Client: The target is a DUF192 domain-containing protein from Archaea: MIQNKTKNKILTDESKLLSNPWEQSKGLMFSKKKGDYGLIFDFGKERQVSLHMFFVFYSIDVLFLDSNKKVVDMKQGFKPFTTYTAKKRVKYVLELPNKVISLTNTSLGDLISIK

The starting nanobody, numbered sequentially rather than by an antibody scheme, is: QVKLQESGGGLVQPGGSLRLSCASSVPLSSIIAMGWYRQAPGKQRELVAGIDRSGKTMYADSVKGRFTISRDDAKNTVFLQMNSLTTEDTAVYYCNAITFEGGKYKNYWGQGTQVTVSS

Backbone model:
Amino acid sequence: MIQNKTKNKILTDESKLLSNPWEQSKGLMFSKKKGDYGLIFDFGKERQVSLHMFFVFYSIDVLFLDSNKKVVDMKQGFKPFTTYTAKKRVKYVLELPNKVISLTNTSLGDLISIK
Amino acid sequence: QVKLQESGGGLVQPGGSLRLSCASSVPLSSIIAMGWYRQAPGKQRELVAGIDRSGKTMYADSVKGRFTISRDDAKNTVFLQMNSLTTEDTAVYYCNAITFEGGKYKNYWGQGTQVTVSS
Repeated sequence: MIQNKTKNKILTDESKLLSNPWEQSKGLMFSKKKGDYGLIFDFGKERQVSLHMFFVFYSIDVLFLDSNKKVVDMKQGFKPFTTYTAKKRVKYVLELPNKVISLTNTSLGDLISIK
Repeated sequence: QVKLQESGGGLVQPGGSLRLSCASSVPLSSIIAMGWYRQAPGKQRELVAGIDRSGKTMYADSVKGRFTISRDDAKNTVFLQMNSLTTEDTAVYYCNAITFEGGKYKNYWGQGTQVTVSS
């Protein structure tokens, strides 16, 4: 479960933690769209992070978290065929179903719980 | 830097076959995934097929069972075998490769090759 504690909203009910560099490089490539499912990237420390949406058929929303799990950057509607580099150094990235950020009113500075 | 050289496009009748090739200037083992996108006139570029370093493949639903993607690591080349072609397959086909270099993902495109299916 991934929850926005600040807004008291569930972002997704199901999630998978990717802490292994191999799993992180694959991300959503070659995957089918899932409704209420999130990928959690844990990089172990704050770092510069770049993402891609090649070999993916659908758009997603993305949250970028610092080591305190505070939202420091967001990418809504991250489309196939694009890349994105986080504007801040981050420890976590959450890849979420499209429109989850708008539906939960998630904003910069919100605190996220990953359970 | 990765350079991609496409070949094999052309004119074919409905029901016919074509084989596209994409030669890479670097070993395929250094590439996370390669594949083919296509763009028909007035439409957005769409994913057709992909293959990753382990040989795992994916296909758009519109081409499943008709198209086969494969790789030949010795030749640094990825192929797209296109069978049972229809006019709906007419498009420019682009080879694409994604790598992870210097802490960032990089994306490379070929020049595109025209496939025209016409009676």

Consultant: Every structure and outcome here is a computed prediction, not a measurement.

Client: Rate the first step as positive, negative or null for affinity: in the binder, A to L at position 33, G to D at 50 and N to Q at 107.

Consultant: Negative, the prediction says, with no reliable pose. Originally, binder A33 nestles against target M29, F30 and F55, G50 grazes those phenylalanines, and N107 meets target F54. Bulk or charge may suit this greasy patch poorly. The starting design remains the template, the best so far.

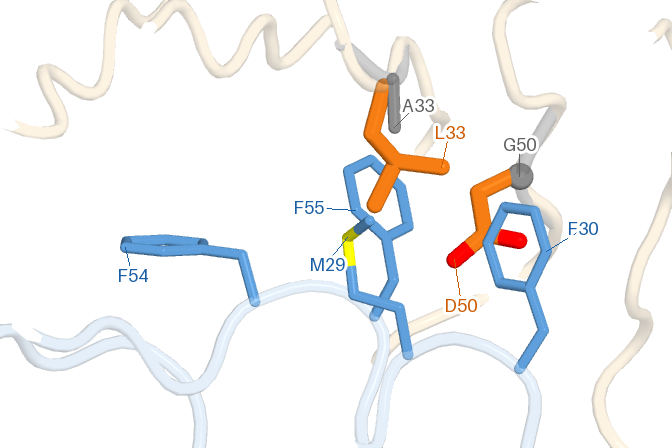
A to L at 33 and G to D at 50 on the earlier pose near target M29, F30 and F55, with old side chains gray, new ones orange and target residues blue. These views use one predicted model apiece and draw its polar contacts as dashes; only those that persist from model to model count as bonds in the text.

Client: What happens to binding with G to K at position 35, G to V at 50 and G to D at 103?

Consultant: Predicted binding goes down, and placement is uncertain. Binder G35 and G50 skim target F55, while G103 lies near target R47 and S50. The first two glycines may leave room for the aromatic ring.

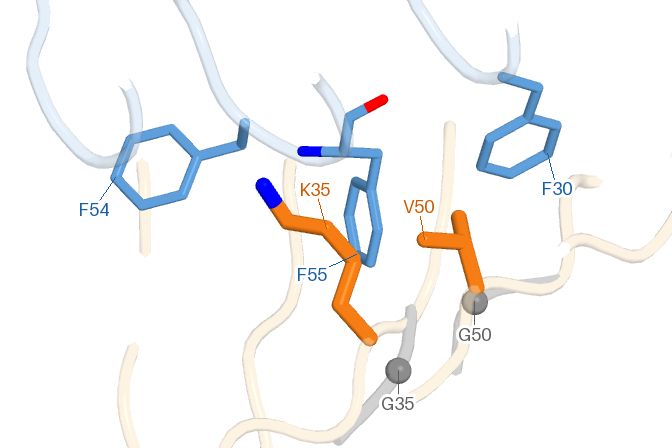
G to V at 50 and G to K at 35 on the earlier pose, near target F30, F54 and F55.

Client: What would you expect from G to I at position 50 with Y to W at 105?

Consultant: Weaker predicted binding, without a dependable pose. Binder Y105 rests against target S25, S50, L51 and H52. Tryptophan may be too large there, or isoleucine may crowd target F30 and F55.

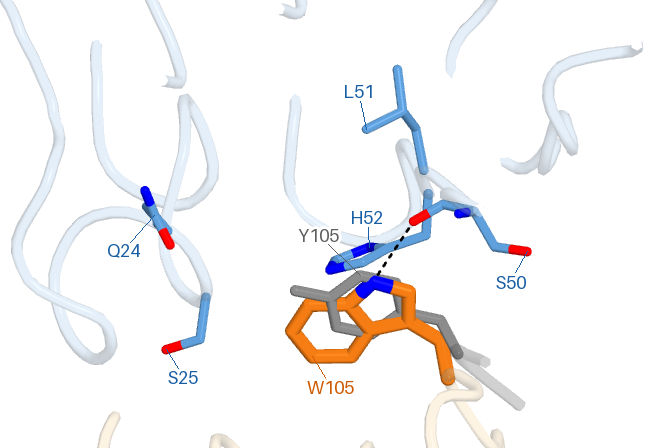
Y to W at 105 beside target S25, S50, L51 and H52.

Client: With I to P at position 32, D to L at 52 and G to R at 103, should the binder improve?

Consultant: No, expect no meaningful change. Proline loses the contact with target M29, while leucine keeps that with F30. Binder R103 reaches target P21 and F43 and hydrogen-bonds to Q24, but approaches the similarly charged R47. Gains and losses may cancel, and the template stays.

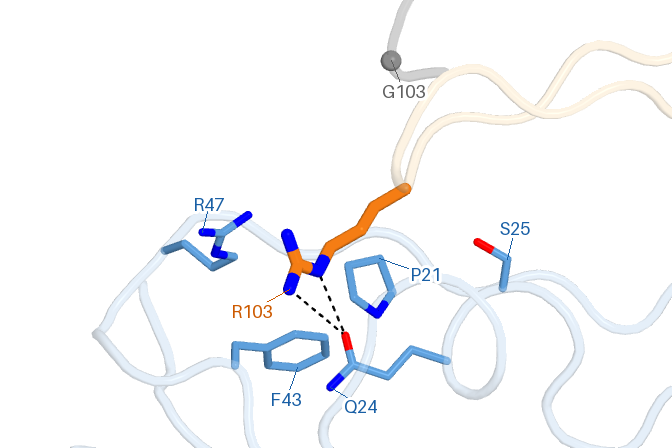
G to R at 103 near target P21, Q24, F43 and R47, with the old binder laid onto the new pose.

Client: Would I to T at position 32, M to L at 58 and Y to E at 105 make a stronger or weaker candidate?

Consultant: Stronger, as modelled. Binder E105 replaces aromatic packing with hydrogen bonds to target S25 and H52, plausible partners for a carboxylate. Binder L58 keeps methionine's contacts with target F30, F55 and F57, while T32 only brushes M29. Elsewhere, binder F100 gains target P21 and W22, and binder K56 hydrogen-bonds to the target's F30 backbone. No substitution earns credit alone; all three enter the template.

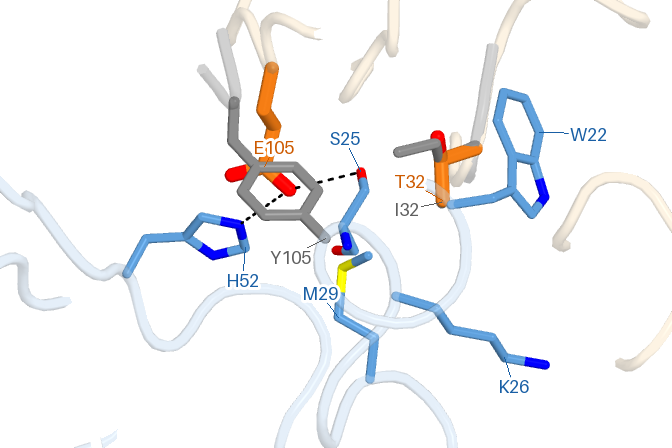
Y to E at 105 and I to T at 32 near target S25, M29 and H52, with the old binder laid onto the new pose.

Client: Is the binder better or worse with A to V at position 33, L to M at 58 and E to W at 105?

Consultant: Far worse in the prediction, with no trustworthy pose. Methionine is accommodated in the starting design, so I suspect valine crowding target M29, F30 and F55, or the loss of glutamate's hydrogen bonds.

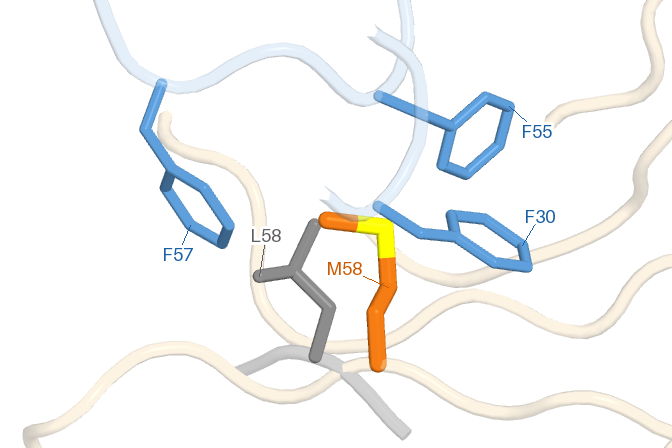
L to M at 58 beside target F30, F55 and F57.

Client: Rate L to V at position 58 with E to H at 105.

Consultant: Negative for predicted affinity. The shorter valine keeps target F30 and F57 but misses F55. Histidine hydrogen-bonds to the target's S25 backbone but merely leans on H52. Either loss could matter.

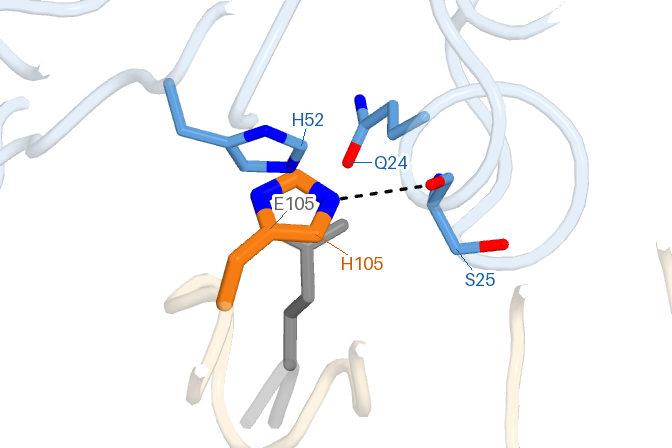
E to H at 105 beside target Q24, S25 and H52.

Client: What happens with T to K at position 32 and D to N at 52?

Consultant: Predicted binding stays put. Lysine lies along target W22, S25, K26 and M29, hydrogen-bonding to the W22 backbone. Asparagine keeps target F30 but forfeits aspartate's salt bridge to K26, perhaps offsetting that gain. Neither is kept.

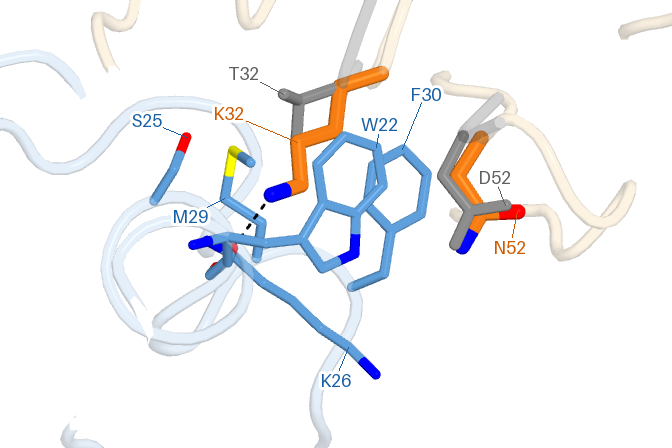
T to K at 32 and D to N at 52 near target W22, K26, M29 and F30.

Client: What would I to V at position 51 and L to W at 58 do to binding?

Consultant: I expect them to weaken it greatly, and no clear pose emerges. Binder I51 hardly reaches target F30, whereas L58 sits among F30, F55 and F57, where tryptophan may not fit.

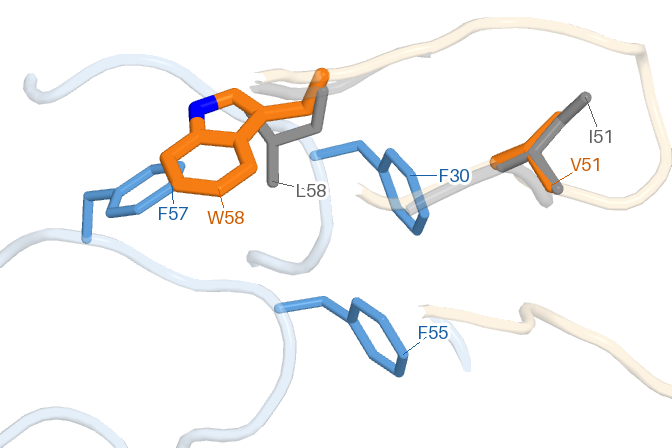
L to W at 58 and I to V at 51 on the earlier pose, near target F30, F55 and F57.

Client: Should we expect improvement from G to N at position 50 and F to Q at 100?

Consultant: No, expect a steep decline and an unresolved pose. Binder F100 covers target P21, W22 and S25, and glutamine may match those rings poorly. Asparagine could also push a polar group against target F30 and F55.

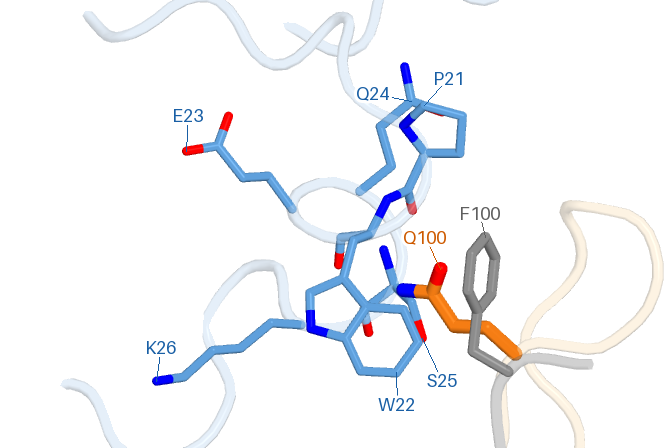
F to Q at 100 on the earlier pose, near target P21, W22 and S25.

Client: Would R to W at position 53 with L to R at 58 be stronger or weaker?

Consultant: Much weaker, by prediction, with no credible pose. In the template, R53 lies against target W22. Tryptophan may disturb that, and arginine at 58 would bring charge among the target's phenylalanines.

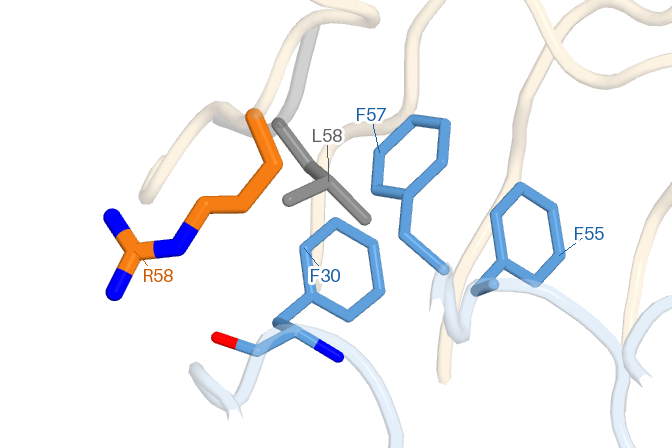
L to R at 58 on the earlier pose, near target F30, F55 and F57.

Client: Do G to I at position 50, D to W at 52 and I to P at 98 make a better or worse binder?

Consultant: A far worse one, as computed, and its placement is uncertain. Tryptophan cannot keep the salt bridge to target K26, and isoleucine may crowd F30. Proline replaces a side chain resting on target F54 and F55, and could distort CDR3.

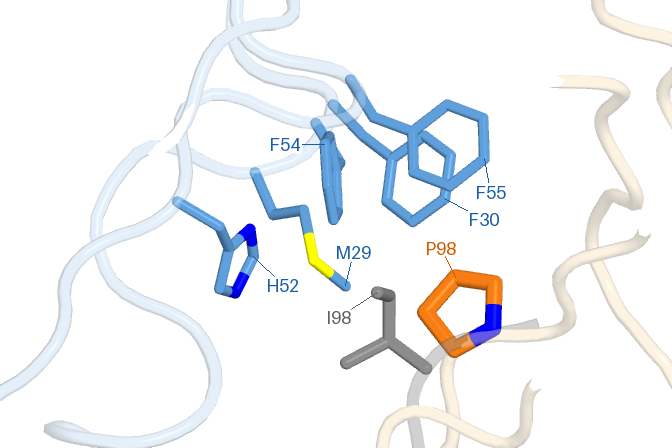
I to P at 98 near target H52, F54 and F55.

Client: How do you rate I to V at position 51 with E to R at 101?

Consultant: Positive for predicted affinity, so both join the template. The contacts don't readily explain it: binder 51 still only grazes target F30, and 101 has no stable partner before or after, although binder T32 gains a hydrogen bond to target S25. Valine's presence here suggests tryptophan at 58 drives the loss in their earlier pairing.

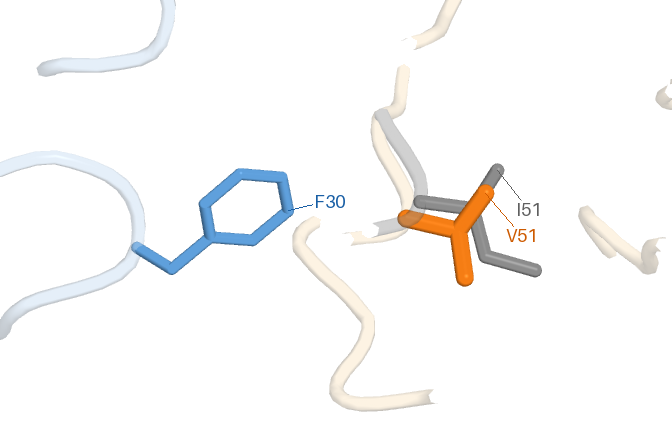
I to V at 51 beside target F30.

Client: What happens with A to G at position 33 and G to N at 35?

Consultant: Predicted binding drops sharply, leaving no reliable pose. Glycine removes the methyl group touching target M29, F30 and F55, while asparagine may intrude on F55.

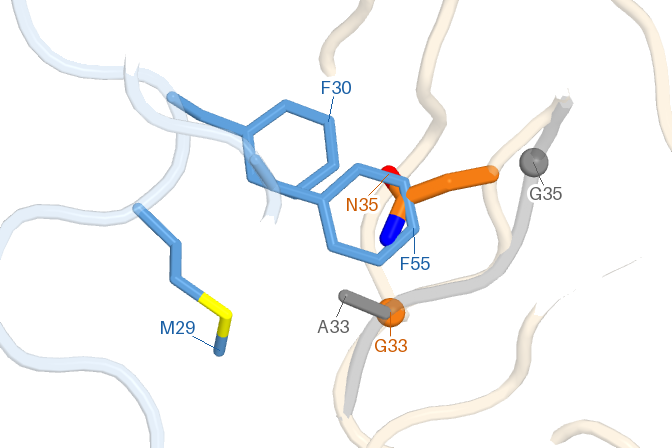
A to G at 33 and G to N at 35 on the earlier pose, near target M29, F30 and F55.

Client: What do you expect from N to M at position 96 and F to L at 100?

Consultant: Stronger predicted binding. In the template, N96 touches target F55; methionine spans F54 and F55, and its flexible, nonpolar chain plausibly suits those rings. Leucine keeps target P21 and W22 but loses S25, and binder N107 leaves target F54. Both substitutions are carried forward, their contributions unseparated.

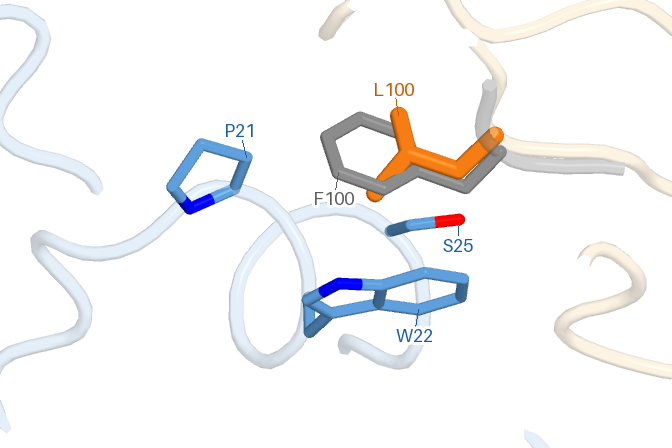
F to L at 100 beside target P21, W22 and S25.

Client: Is the binder better or worse with G to F at position 50 and Y to E at 59?

Consultant: Far worse, as modelled, without a settled pose. Phenylalanine may collide with target F30 and F55. Binder Y59 only skims target F57, so glutamate's part is unclear. The template stays.

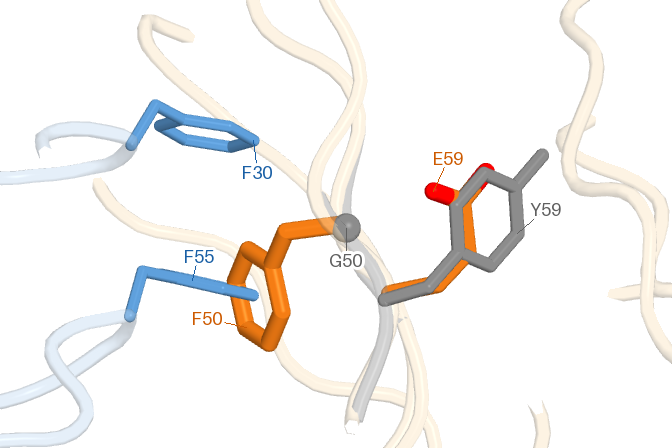
G to F at 50 and Y to E at 59 on the earlier pose, near target F30 and F55.

Client: Which design is best overall?

Consultant: The template carrying T32, V51, L58, M96, L100, R101 and E105, which has a confidently modelled interface and is predicted to be far better than the start: QVKLQESGGGLVQPGGSLRLSCASSVPLSSITAMGWYRQAPGKQRELVAGVDRSGKTLYADSVKGRFTISRDDAKNTVFLQMNSLTTEDTAVYYCMAITLRGGKEKNYWGQGTQVTVSS

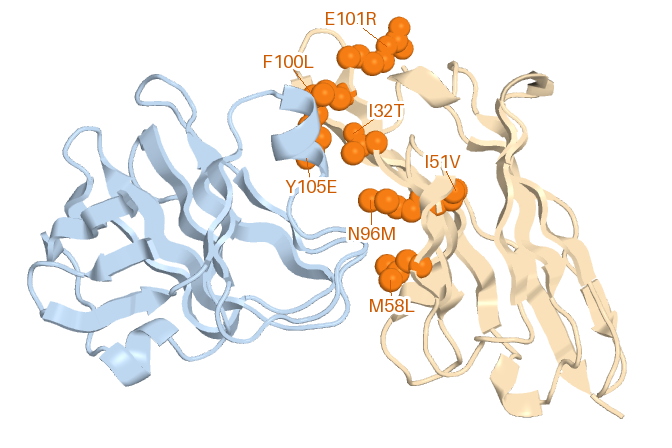
The final complex, with the target pale blue, the binder pale orange and side chains differing from the start as orange spheres.

Client: What does this target want from a binder?

Consultant: The predictions favor a fitted, nonpolar surface around target M29, F30, F54, F55 and F57, supplied by binder A33, L58, M96 and I98. The framework contributes L47, A60 and W109, plus Y37, which hydrogen-bonds to the target's F55 backbone. At binder 100, leucine or phenylalanine covers target P21 and W22.

Around that core, they favor polar partners: binder E105 for target S25 and H52, and binder T32 for S25. Binder D52 pairs with target K26, though positions 32 and 52 tolerate some joint changes.

Because every step combines substitutions, the cautions are inferences. Keep binder G35, G50 and A33, since every variant replacing one fares worse. Avoid shortening, greatly enlarging or charging L58, and avoid trading E105 for tryptophan or histidine.